# Editing a nanobody against EssB/YukC

The target is the type VII secretion protein EssB/YukC from Bacillus, possibly a single domain of it.

Target sequence: MQTDPQYFLFWIHIGQGNSKEALDIARVLGDDRYIFTALVAYRNEIQNDDSLSAEEKQKQLDPIIKEMAKYEEKETTETSTNDSSD

Starting nanobody, numbered sequentially along the chain: QVQLQESGGGLVQAGGSLRLSCAASERTFSSNAMGWFRQGPGKEREFAAAISRSGGSTYYADSVKGRFTISRDNDKNTVYLQMNSLKPDDTAVYYCAAQPGRFLLAIGFGNVVEYWGQGTQVTVSS

Predicted structure:
């Protein structure tokens, strides 16, 4: 059950396009699934930022992608134990 | 590398049918809920359909409910969109989308789509 109001605030920030704020909340919550979701949103925000050069985008994306890869590996391992209640 | 590849788009008369396919890598397919978004001329990209990682739950935008059916074939790492009773308003570029894990509650938020396909054009003539 998602009773912590920070979970609600997370989705408000996602809906508003505030990816960094959503990520900060996810880290406070310590929930890897929310952290990964926020990282995806943050990566997408940087990729779509027309004010950044390709070089600046890559500089900002590199740490995000590296962190996503760690959580993708962890998520895949956990889901292979059949966490499939959709 | 291309993570999602759509096919099956084309020109069809109103009332007709098309079946879209989206092939994914095994890792992307097994890890994600899959879905379809579409973008009509002069419109924002909008959610059309999604299917859970297991295939046990499906979700549809009201505008396509009853006419479109999403399905997945885990042996082929492919998701399908069967589109029946097509209308001119269904004209759009259709994008396959992979969404993280079990967070189907993010359905309709394009900003949390992990991977997009390049899109396939569907044109419905009157």
């Amino acid at each position: 059950m998602q009773t912590d109001p920070q979970y609600f605030l997370f989705w408000i920030h996602i809906g508003q396009g505030n990816s960094k704020e959503a990520l900060d909340i996810a880290r406070v919550l310590g929930d890897d699934r929310y952290i990964f979701t926020a990282l995806v949103a943050y990566r997408n925000e940087i990729q779509n930022d027309d004010s950044l050069s390709a070089e600046e985008k890559q500089k900002q994306l590199d740490p995000i992608i590296k962190e996503m890869a760690k959580y993708e590996e962890k998520e895949t391992t956990e889901t292979s134990t059949n966490d499939s209640s959709d | 590398q291309v993570q999602l590849q759509e096919s099956g788009g084309g020109l069809v008369q109103a009332g007709g049918s098309l079946r879209l396919s989206c092939a994914a890598s095994e890792r992307t397919f097994s890890s994600n809920a899959m879905g379809w978004f579409r973008q009509g001329p002069g419109k924002e990209r909008e959610f059309a359909a999604a299917i859970s990682r297991s295939g046990g739950s499906t979700y549809y935008a009201d505008s396509v409910k009853g006419r479109f059916t999403i399905s997945r074939d885990n042996d082929k790492n492919t998701v399908y969109l069967q589109m029946n009773s097509l209308k001119p308003d269904d004209t759009a570029v259709y994008y396959c989308a992979a969404q993280p894990g079990r967070f189907l509650l993010a359905i309709g938020f394009g900003n949390v789509v992990e991977y997009w396909g390049q899109g396939t054009q569907v044109t419905v003539s009157s």

All structures and binding effects described here are computed predictions, and none has been measured.

## 1. What do Arg102Glu and Leu105Met do in CDR3?

The predicted effect is positive, and this candidate becomes the parent sequence. The binder's Leu105 has no stable contact, whereas Met105 rests against the target's Trp11, which the binder's Phe103 now reaches too. Position 102 goes from grazing the target's Asp83 to grazing its Arg33, a plausible neighbour for a negative charge.

The binder's Ser52 and Ser54 lose their hydrogen bonds to the target's Asp86. Fitting flexible, nonpolar methionine against tryptophan may outweigh that loss, though neither edit can take the credit alone.

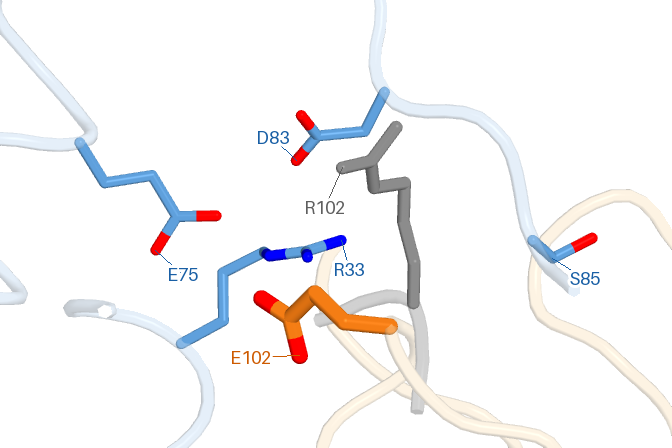
Arg102Glu near the target's Arg33, Glu75, Asp83 and Ser85, with the old side chain gray, the new one orange and target residues blue. Here and below, any dashes link polar atoms that lie close in one sampled model; the discussion ignores those that don't recur across predictions.

## 2. How do Ser52Arg, Phe103Tyr and Leu104Ile fare?

They are expected to hurt. Neither position 52 in CDR2 nor position 104 in CDR3 holds a contact before or after. Tyr103 lies against the target's Trp11, Arg33 and Tyr34 just as phenylalanine does, and the binder's Arg27 even gains a salt bridge to the target's Glu72. The contacts leave the decline unexplained.

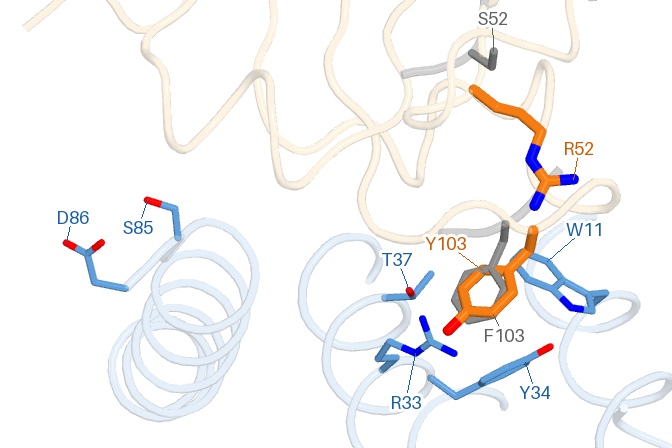
Phe103Tyr and Ser52Arg with the target's Trp11, Arg33, Tyr34, Thr37, Ser85 and Asp86.

## 3. What follows from Met105Phe and Asn111Ser?

The predicted effect is strongly negative, and the nanobody can no longer be placed reliably on the target. In the parent sequence, Asn111 links two target residues: its side chain hydrogen-bonds to the backbone of Ile14, and its own backbone bonds to Asn44. Serine may be too short for the first link. Phenylalanine at 105 could also fit the target's Trp11 less well than pliable methionine.

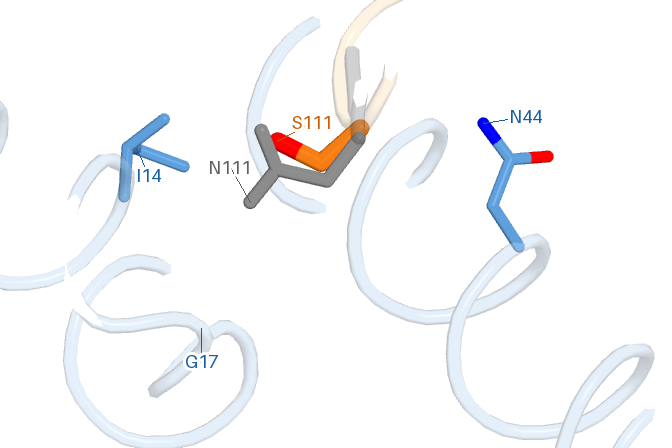
Asn111Ser beside the target's Ile14, Gly17 and Asn44.

## 4. What about Ser54Thr with Ala106Asp?

This pair is expected to hurt badly, and no dependable binding pose emerges. The binder's Ser54 has no lasting contact in the parent sequence, but its Ala106 sits against the target's Trp11. Aspartate is the likelier cause, since pressing a charge against an aromatic ring costs it favorable contact with water.

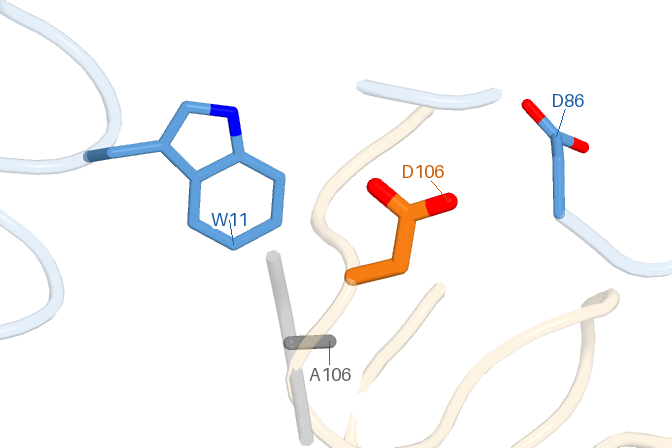
Ala106Asp, laid onto the parent sequence's pose, with the target's Trp11 and Asp86.

## 5. Where do Arg53Lys and Leu104Arg lead?

They lead to a large negative predicted effect and an uncertain pose. Neither binder position holds on to the target in the parent sequence, so no lost contact explains it. Lysine preserves the charge at 53, while arginine adds one within a nonpolar run of CDR3 and might disturb the loop's shape.

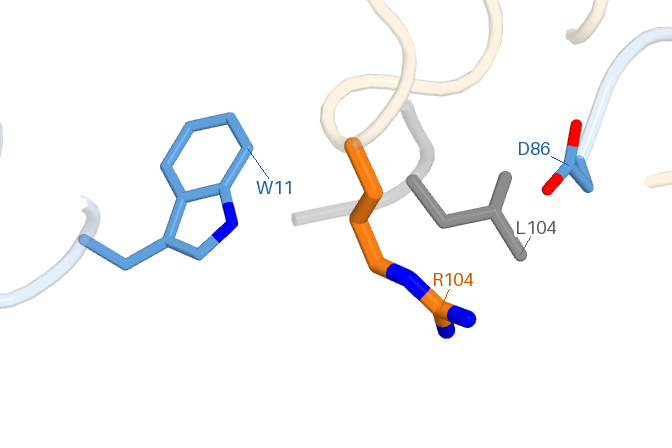
Leu104Arg, laid onto the parent sequence's pose, with the target's Trp11 and Asp86.

## 6. What happens with Phe103Gly and Leu104Phe?

Binding is expected to suffer greatly, and the complex has no trustworthy arrangement. Glycine removes the ring that covers the target's Trp11, Arg33 and Tyr34, and makes the backbone more flexible. A new ring at 104, where leucine has no stable contact, apparently cannot stand in for it.

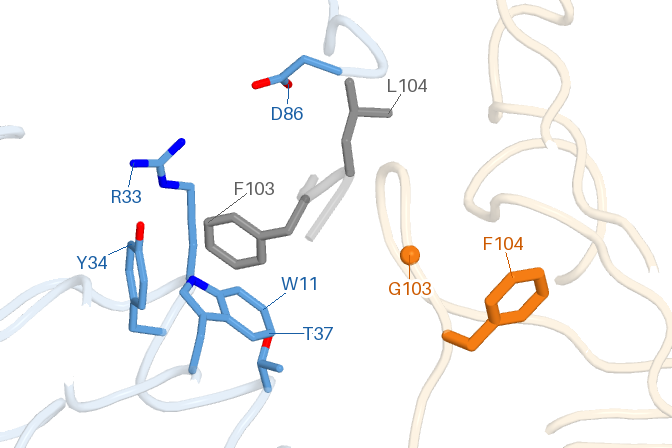
Phe103Gly and Leu104Phe, laid onto the parent sequence's pose, with the target's Trp11, Arg33, Tyr34, Thr37 and Asp86.

## 7. How does the trio Leu104Val, Ala106Asp and Asn111Tyr do?

Its predicted effect is heavily negative, with no settled pose. Aspartate again replaces the alanine that touches the target's Trp11, and bulky tyrosine replaces the amide that bonds to the target's Ile14 backbone. Either could be enough, and the shorter side chain at 104 may contribute too.

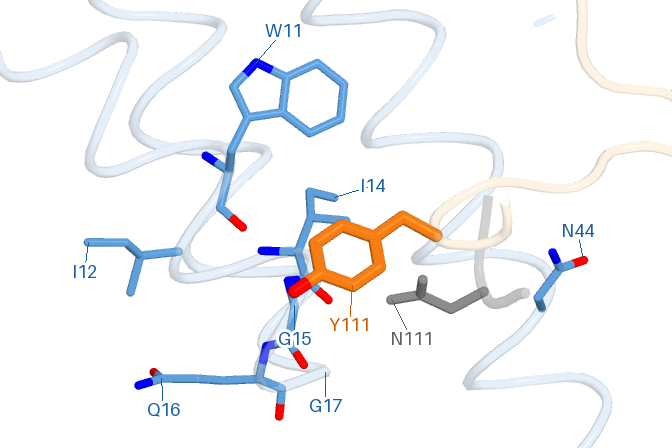
Asn111Tyr, laid onto the parent sequence's pose, among target residues including Trp11, Ile14, Gly15 and Asn44.

## 8. What comes of Asn111Glu and Val113Thr?

They are expected to hurt a great deal, leaving the nanobody's position unresolved. Asparagine can donate a hydrogen bond to a backbone carbonyl, as it presumably does at the target's Ile14, but charged glutamate cannot. The binder's Val113 bonds to the target's Asn44 through its backbone, which threonine retains, so suspicion falls mainly on position 111.

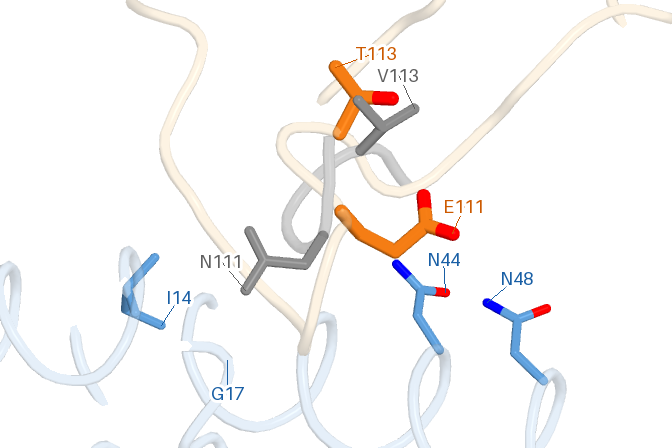
Asn111Glu and Val113Thr, laid onto the parent sequence's pose, with the target's Ile14, Gly17, Asn44 and Asn48.

## 9. What is the effect of Glu102Ser, Leu104Phe and Phe109His?

The predicted effect is very negative, and no convincing pose is found. The binder's Phe109 covers the target's Trp11, Ile14 and Gly15, a nonpolar surface that probably suits the smaller, more polar histidine poorly. Glu102 only brushes the target's Arg33 and Leu104 has no firm contact, but their replacements cannot be cleared.

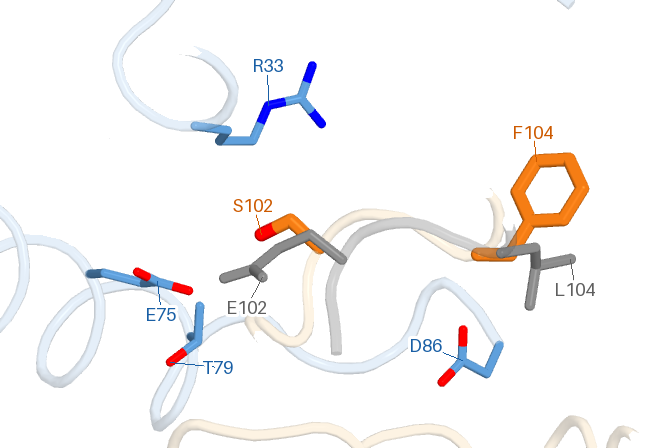
Glu102Ser and Leu104Phe with the target's Arg33, Glu75, Thr79 and Asp86.

## 10. How do Arg53Thr, Leu104Gln and Asn111Ile play out?

Together they are expected to hurt severely, and the pose is again undetermined. Isoleucine is close to asparagine in size, but its side chain cannot hydrogen-bond to the target's Ile14 backbone. Positions 53 and 104 have no steady contacts to lose, so any harm there is likely indirect.

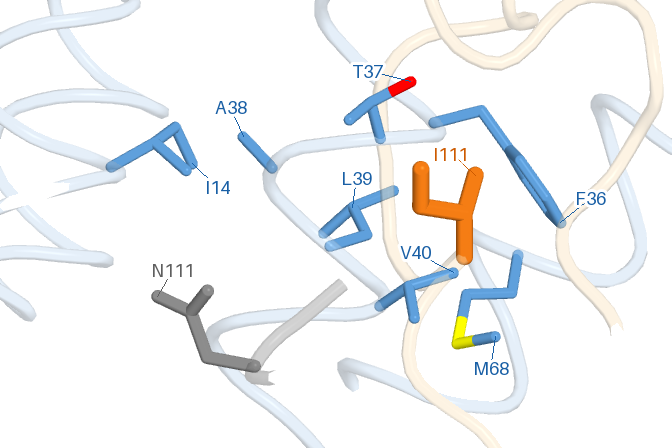
Asn111Ile, laid onto the parent sequence's pose, with target residues including Ile14, Phe36, Thr37 and Val40.

## 11. What do Ser30Arg, Ala33Asp and Gly110Ala bring?

These edits are expected to help, and all three pass into a new parent sequence. None of the new residues contacts the target steadily. The two CDR1 positions are unengaged before and after, and position 110 in CDR3 gives up a faint touch on the target's Asn44.

The pose shifts, however. The backbone of the binder's Glu102 now hydrogen-bonds to the target's Arg33, and its Phe103 extends onto the target's Thr37. Alanine may stiffen CDR3, or the new charges may reposition the loops, but the edits are not tested apart.

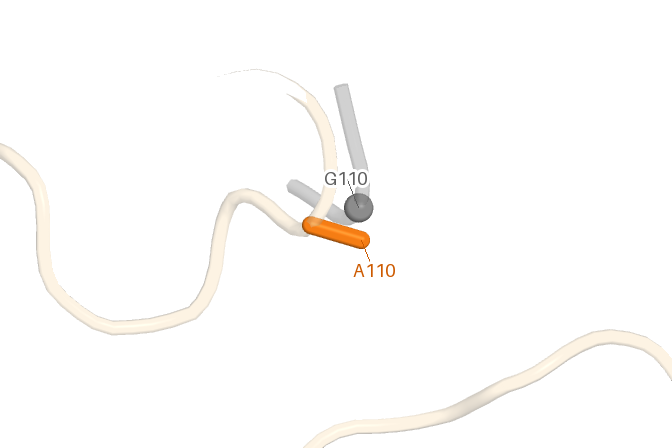
Gly110Ala, with no target residue near enough to be drawn.

## 12. How about Thr28Ile, Asn32His and Val113Tyr?

Here the predicted effect is negative. The CDR1 positions 28 and 32 stay unengaged, and Tyr113 keeps the backbone hydrogen bond to the target's Asn44. The binder's Glu102 trades its hydrogen bond to the target's Arg33 for simple packing, a small change that offers no firm explanation.

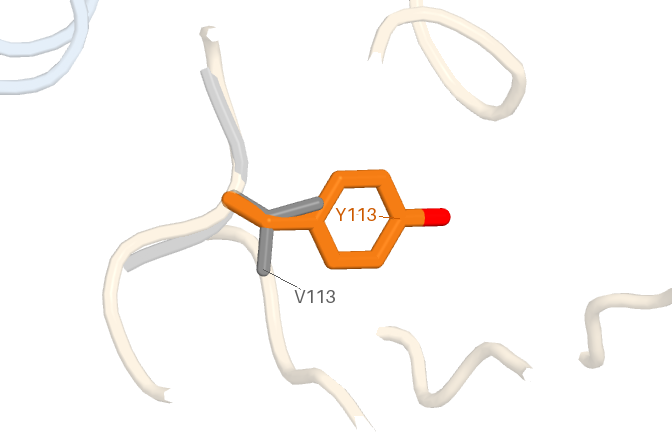
Val113Tyr, with no target residue close enough to appear.

## 13. What happens with Pro100Gly and Tyr115Lys?

The pair is expected to hurt sharply, and the pose becomes unreliable. In the parent sequence, Pro100 just grazes the target's Thr37 and Tyr115 its Glu72. Such light contacts hardly account for so large a loss. These residues lie toward opposite ends of CDR3 and may support its shape, which swapping rigid proline for glycine could undo.

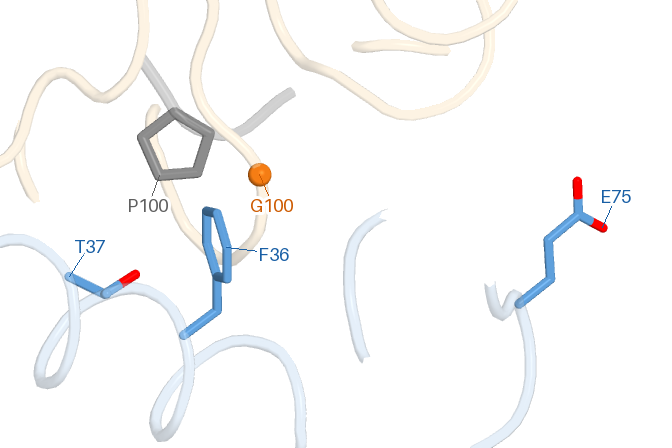
Pro100Gly beside the target's Phe36, Thr37 and Glu75.

## 14. How do Gly108Ala and Val113Tyr compare with the parent sequence?

The predicted effect is about neutral, and the parent sequence stays. Position 108 remains unengaged, while Tyr113 again preserves the bond to the target's Asn44, as a backbone interaction allows. The binder's Phe103 leaves the target's Thr37, and its Glu102 once more packs against Arg33 instead of bonding to it. Since that trade comes with no net penalty here, the CDR1 edits look more suspect in candidate 12.

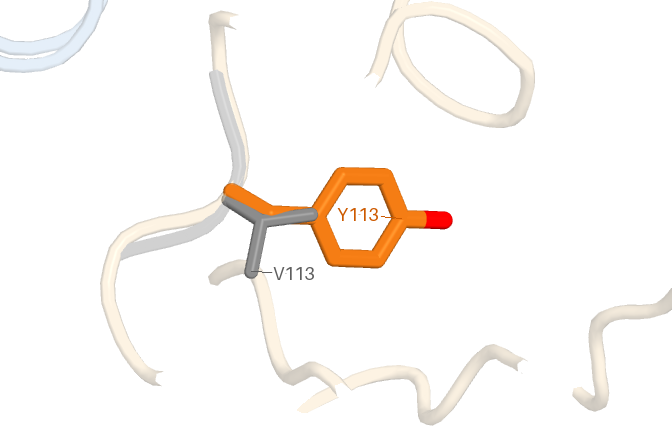
Val113Tyr in this candidate, with no target residue within drawing range.

## 15. What do Ala106Trp and Phe109Lys do?

Their predicted effect is strongly negative. The pose shifts, with Trp106 still against the target's Trp11. Lys109, though, loses Trp11 and only skims the target's Ile14 and Gly15. A thin, charged chain seems a poor substitute for a flat ring on this surface, and the bulk at 106 may add to the trouble.

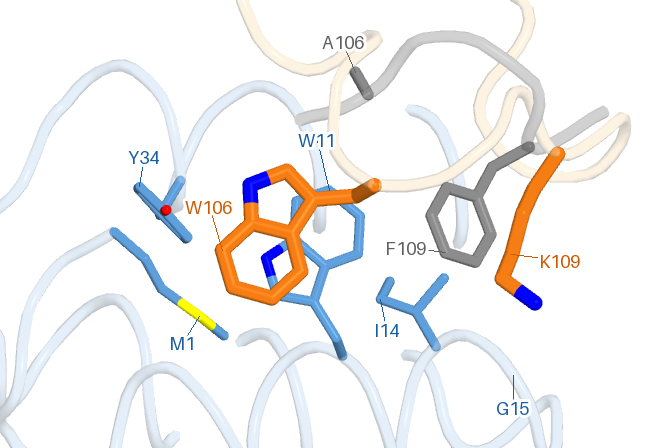
Phe109Lys and Ala106Trp with the target's Met1, Trp11, Ile14, Gly15 and Tyr34.

## 16. What results from Arg53Lys with Phe103Tyr?

This candidate is expected to hurt binding, despite new hydrogen bonds. Tyr103 keeps the target's Trp11, Arg33 and Tyr34 and bonds to the Arg33 backbone, but loses Thr37. The binder's Ser31 also bonds to the target's Glu75, while position 53 stays unengaged.

Both Tyr103 candidates fall behind, hinting that a hydroxyl does not repay its burial here. Lys53 is compatible with a defined pose, which points toward Leu104Arg in candidate 5, although the parent sequence differs.

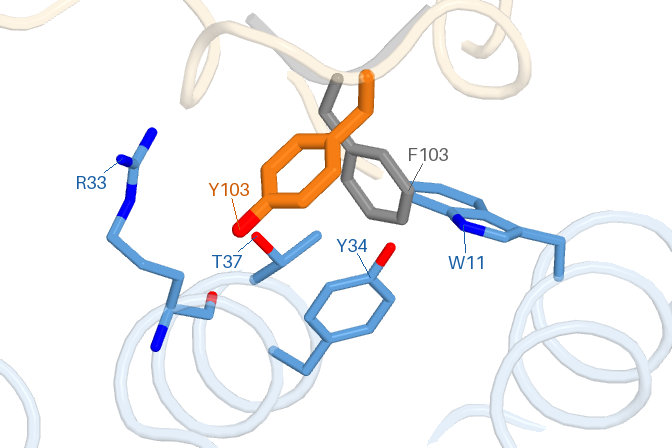
Phe103Tyr, with the old binder laid onto the new pose, beside the target's Trp11, Arg33, Tyr34 and Thr37.

## 17. Where do Asn111His, Val112Glu and Val113Met leave the design?

The predicted effect is steeply negative, with no credible pose. The binder's Val112 normally nestles against the target's Ile14 and Thr37, where a charge would probably be costly. Histidine may also miss the geometry of Asn111's bond to the Ile14 backbone. Met113 is less suspect, since even tyrosine keeps that position's bond to the target's Asn44.

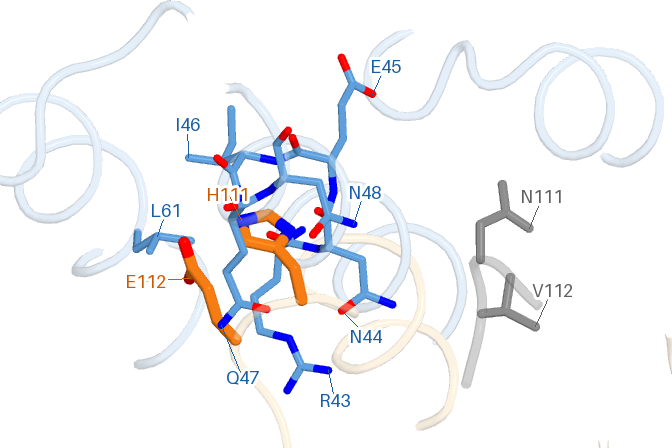
Asn111His and Val112Glu, laid onto the parent sequence's pose, with target residues including Arg43, Asn44 and Asn48.

## 18. What is the outcome of Phe103Trp and Ala106Phe?

The two are expected to hurt. Trp103 retains the target's Trp11, Arg33, Tyr34 and Thr37 and adds a hydrogen bond to Thr37, while Phe106 stays against Trp11. The binder's Glu102, however, loses its backbone bond to Arg33. The larger rings reach no new target residues and may crowd the loop.

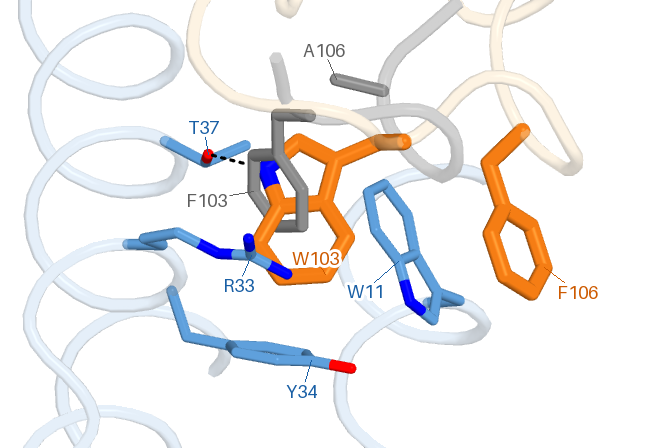
Phe103Trp and Ala106Phe with the target's Trp11, Arg33, Tyr34 and Thr37.

## What this target wants from a binder

Candidate 11 is the best design, carrying Ser30Arg, Ala33Asp, Arg102Glu, Leu105Met and Gly110Ala. Its predicted binding is far better than the starting nanobody's, and its modelled interface is moderately confident.

Final sequence: QVQLQESGGGLVQAGGSLRLSCAASERTFRSNDMGWFRQGPGKEREFAAAISRSGGSTYYADSVKGRFTISRDNDKNTVYLQMNSLKPDDTAVYYCAAQPGEFLMAIGFANVVEYWGQGTQVTVSS

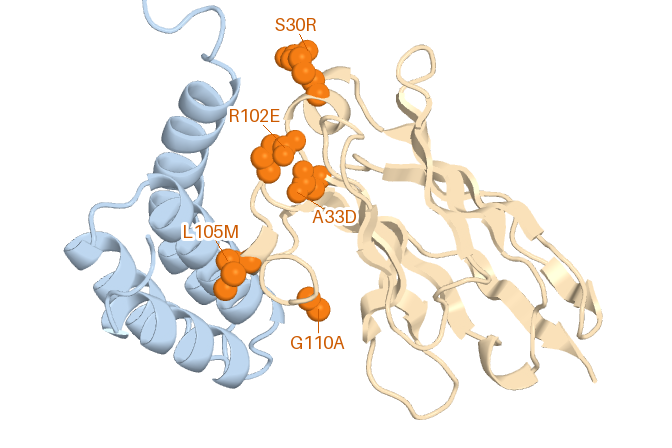
The whole final complex, with the target pale blue, the binder pale orange and side chains that differ from the start as orange spheres.

The predictions favor a CDR3 that lays nonpolar side chains across the target's helices. The binder's Phe103, Met105, Ala106 and Phe109 gather around the target's Trp11, and its Val112 covers Ile14 and Thr37. Plain phenylalanine looks best at 103 and 109, flexible methionine at 105, and something small and uncharged at 106.

They also favor asparagine at 111, bonded to the target's Ile14 and Asn44, since every candidate replacing it loses a reliable pose. Backbone hydrogen bonds from binder positions 102, 113 and 114 reach the target's Arg33, Asn44 and Arg43, respectively, and 113 tolerates a larger side chain. The binder's Glu114 also rests on the target's Phe36 and Val40, but lies near the like charges of Glu72 and Glu75, a possible weakness left untested.

Because the edits come in groups, these preferences are inferences. The predictions argue against charges at binder positions 106, 109 and 112, glycine at 100 or 103, and larger rings at 103 and 106. They also favor leaving Leu104 alone: it has no steady target contact, yet every candidate that changes it falls behind.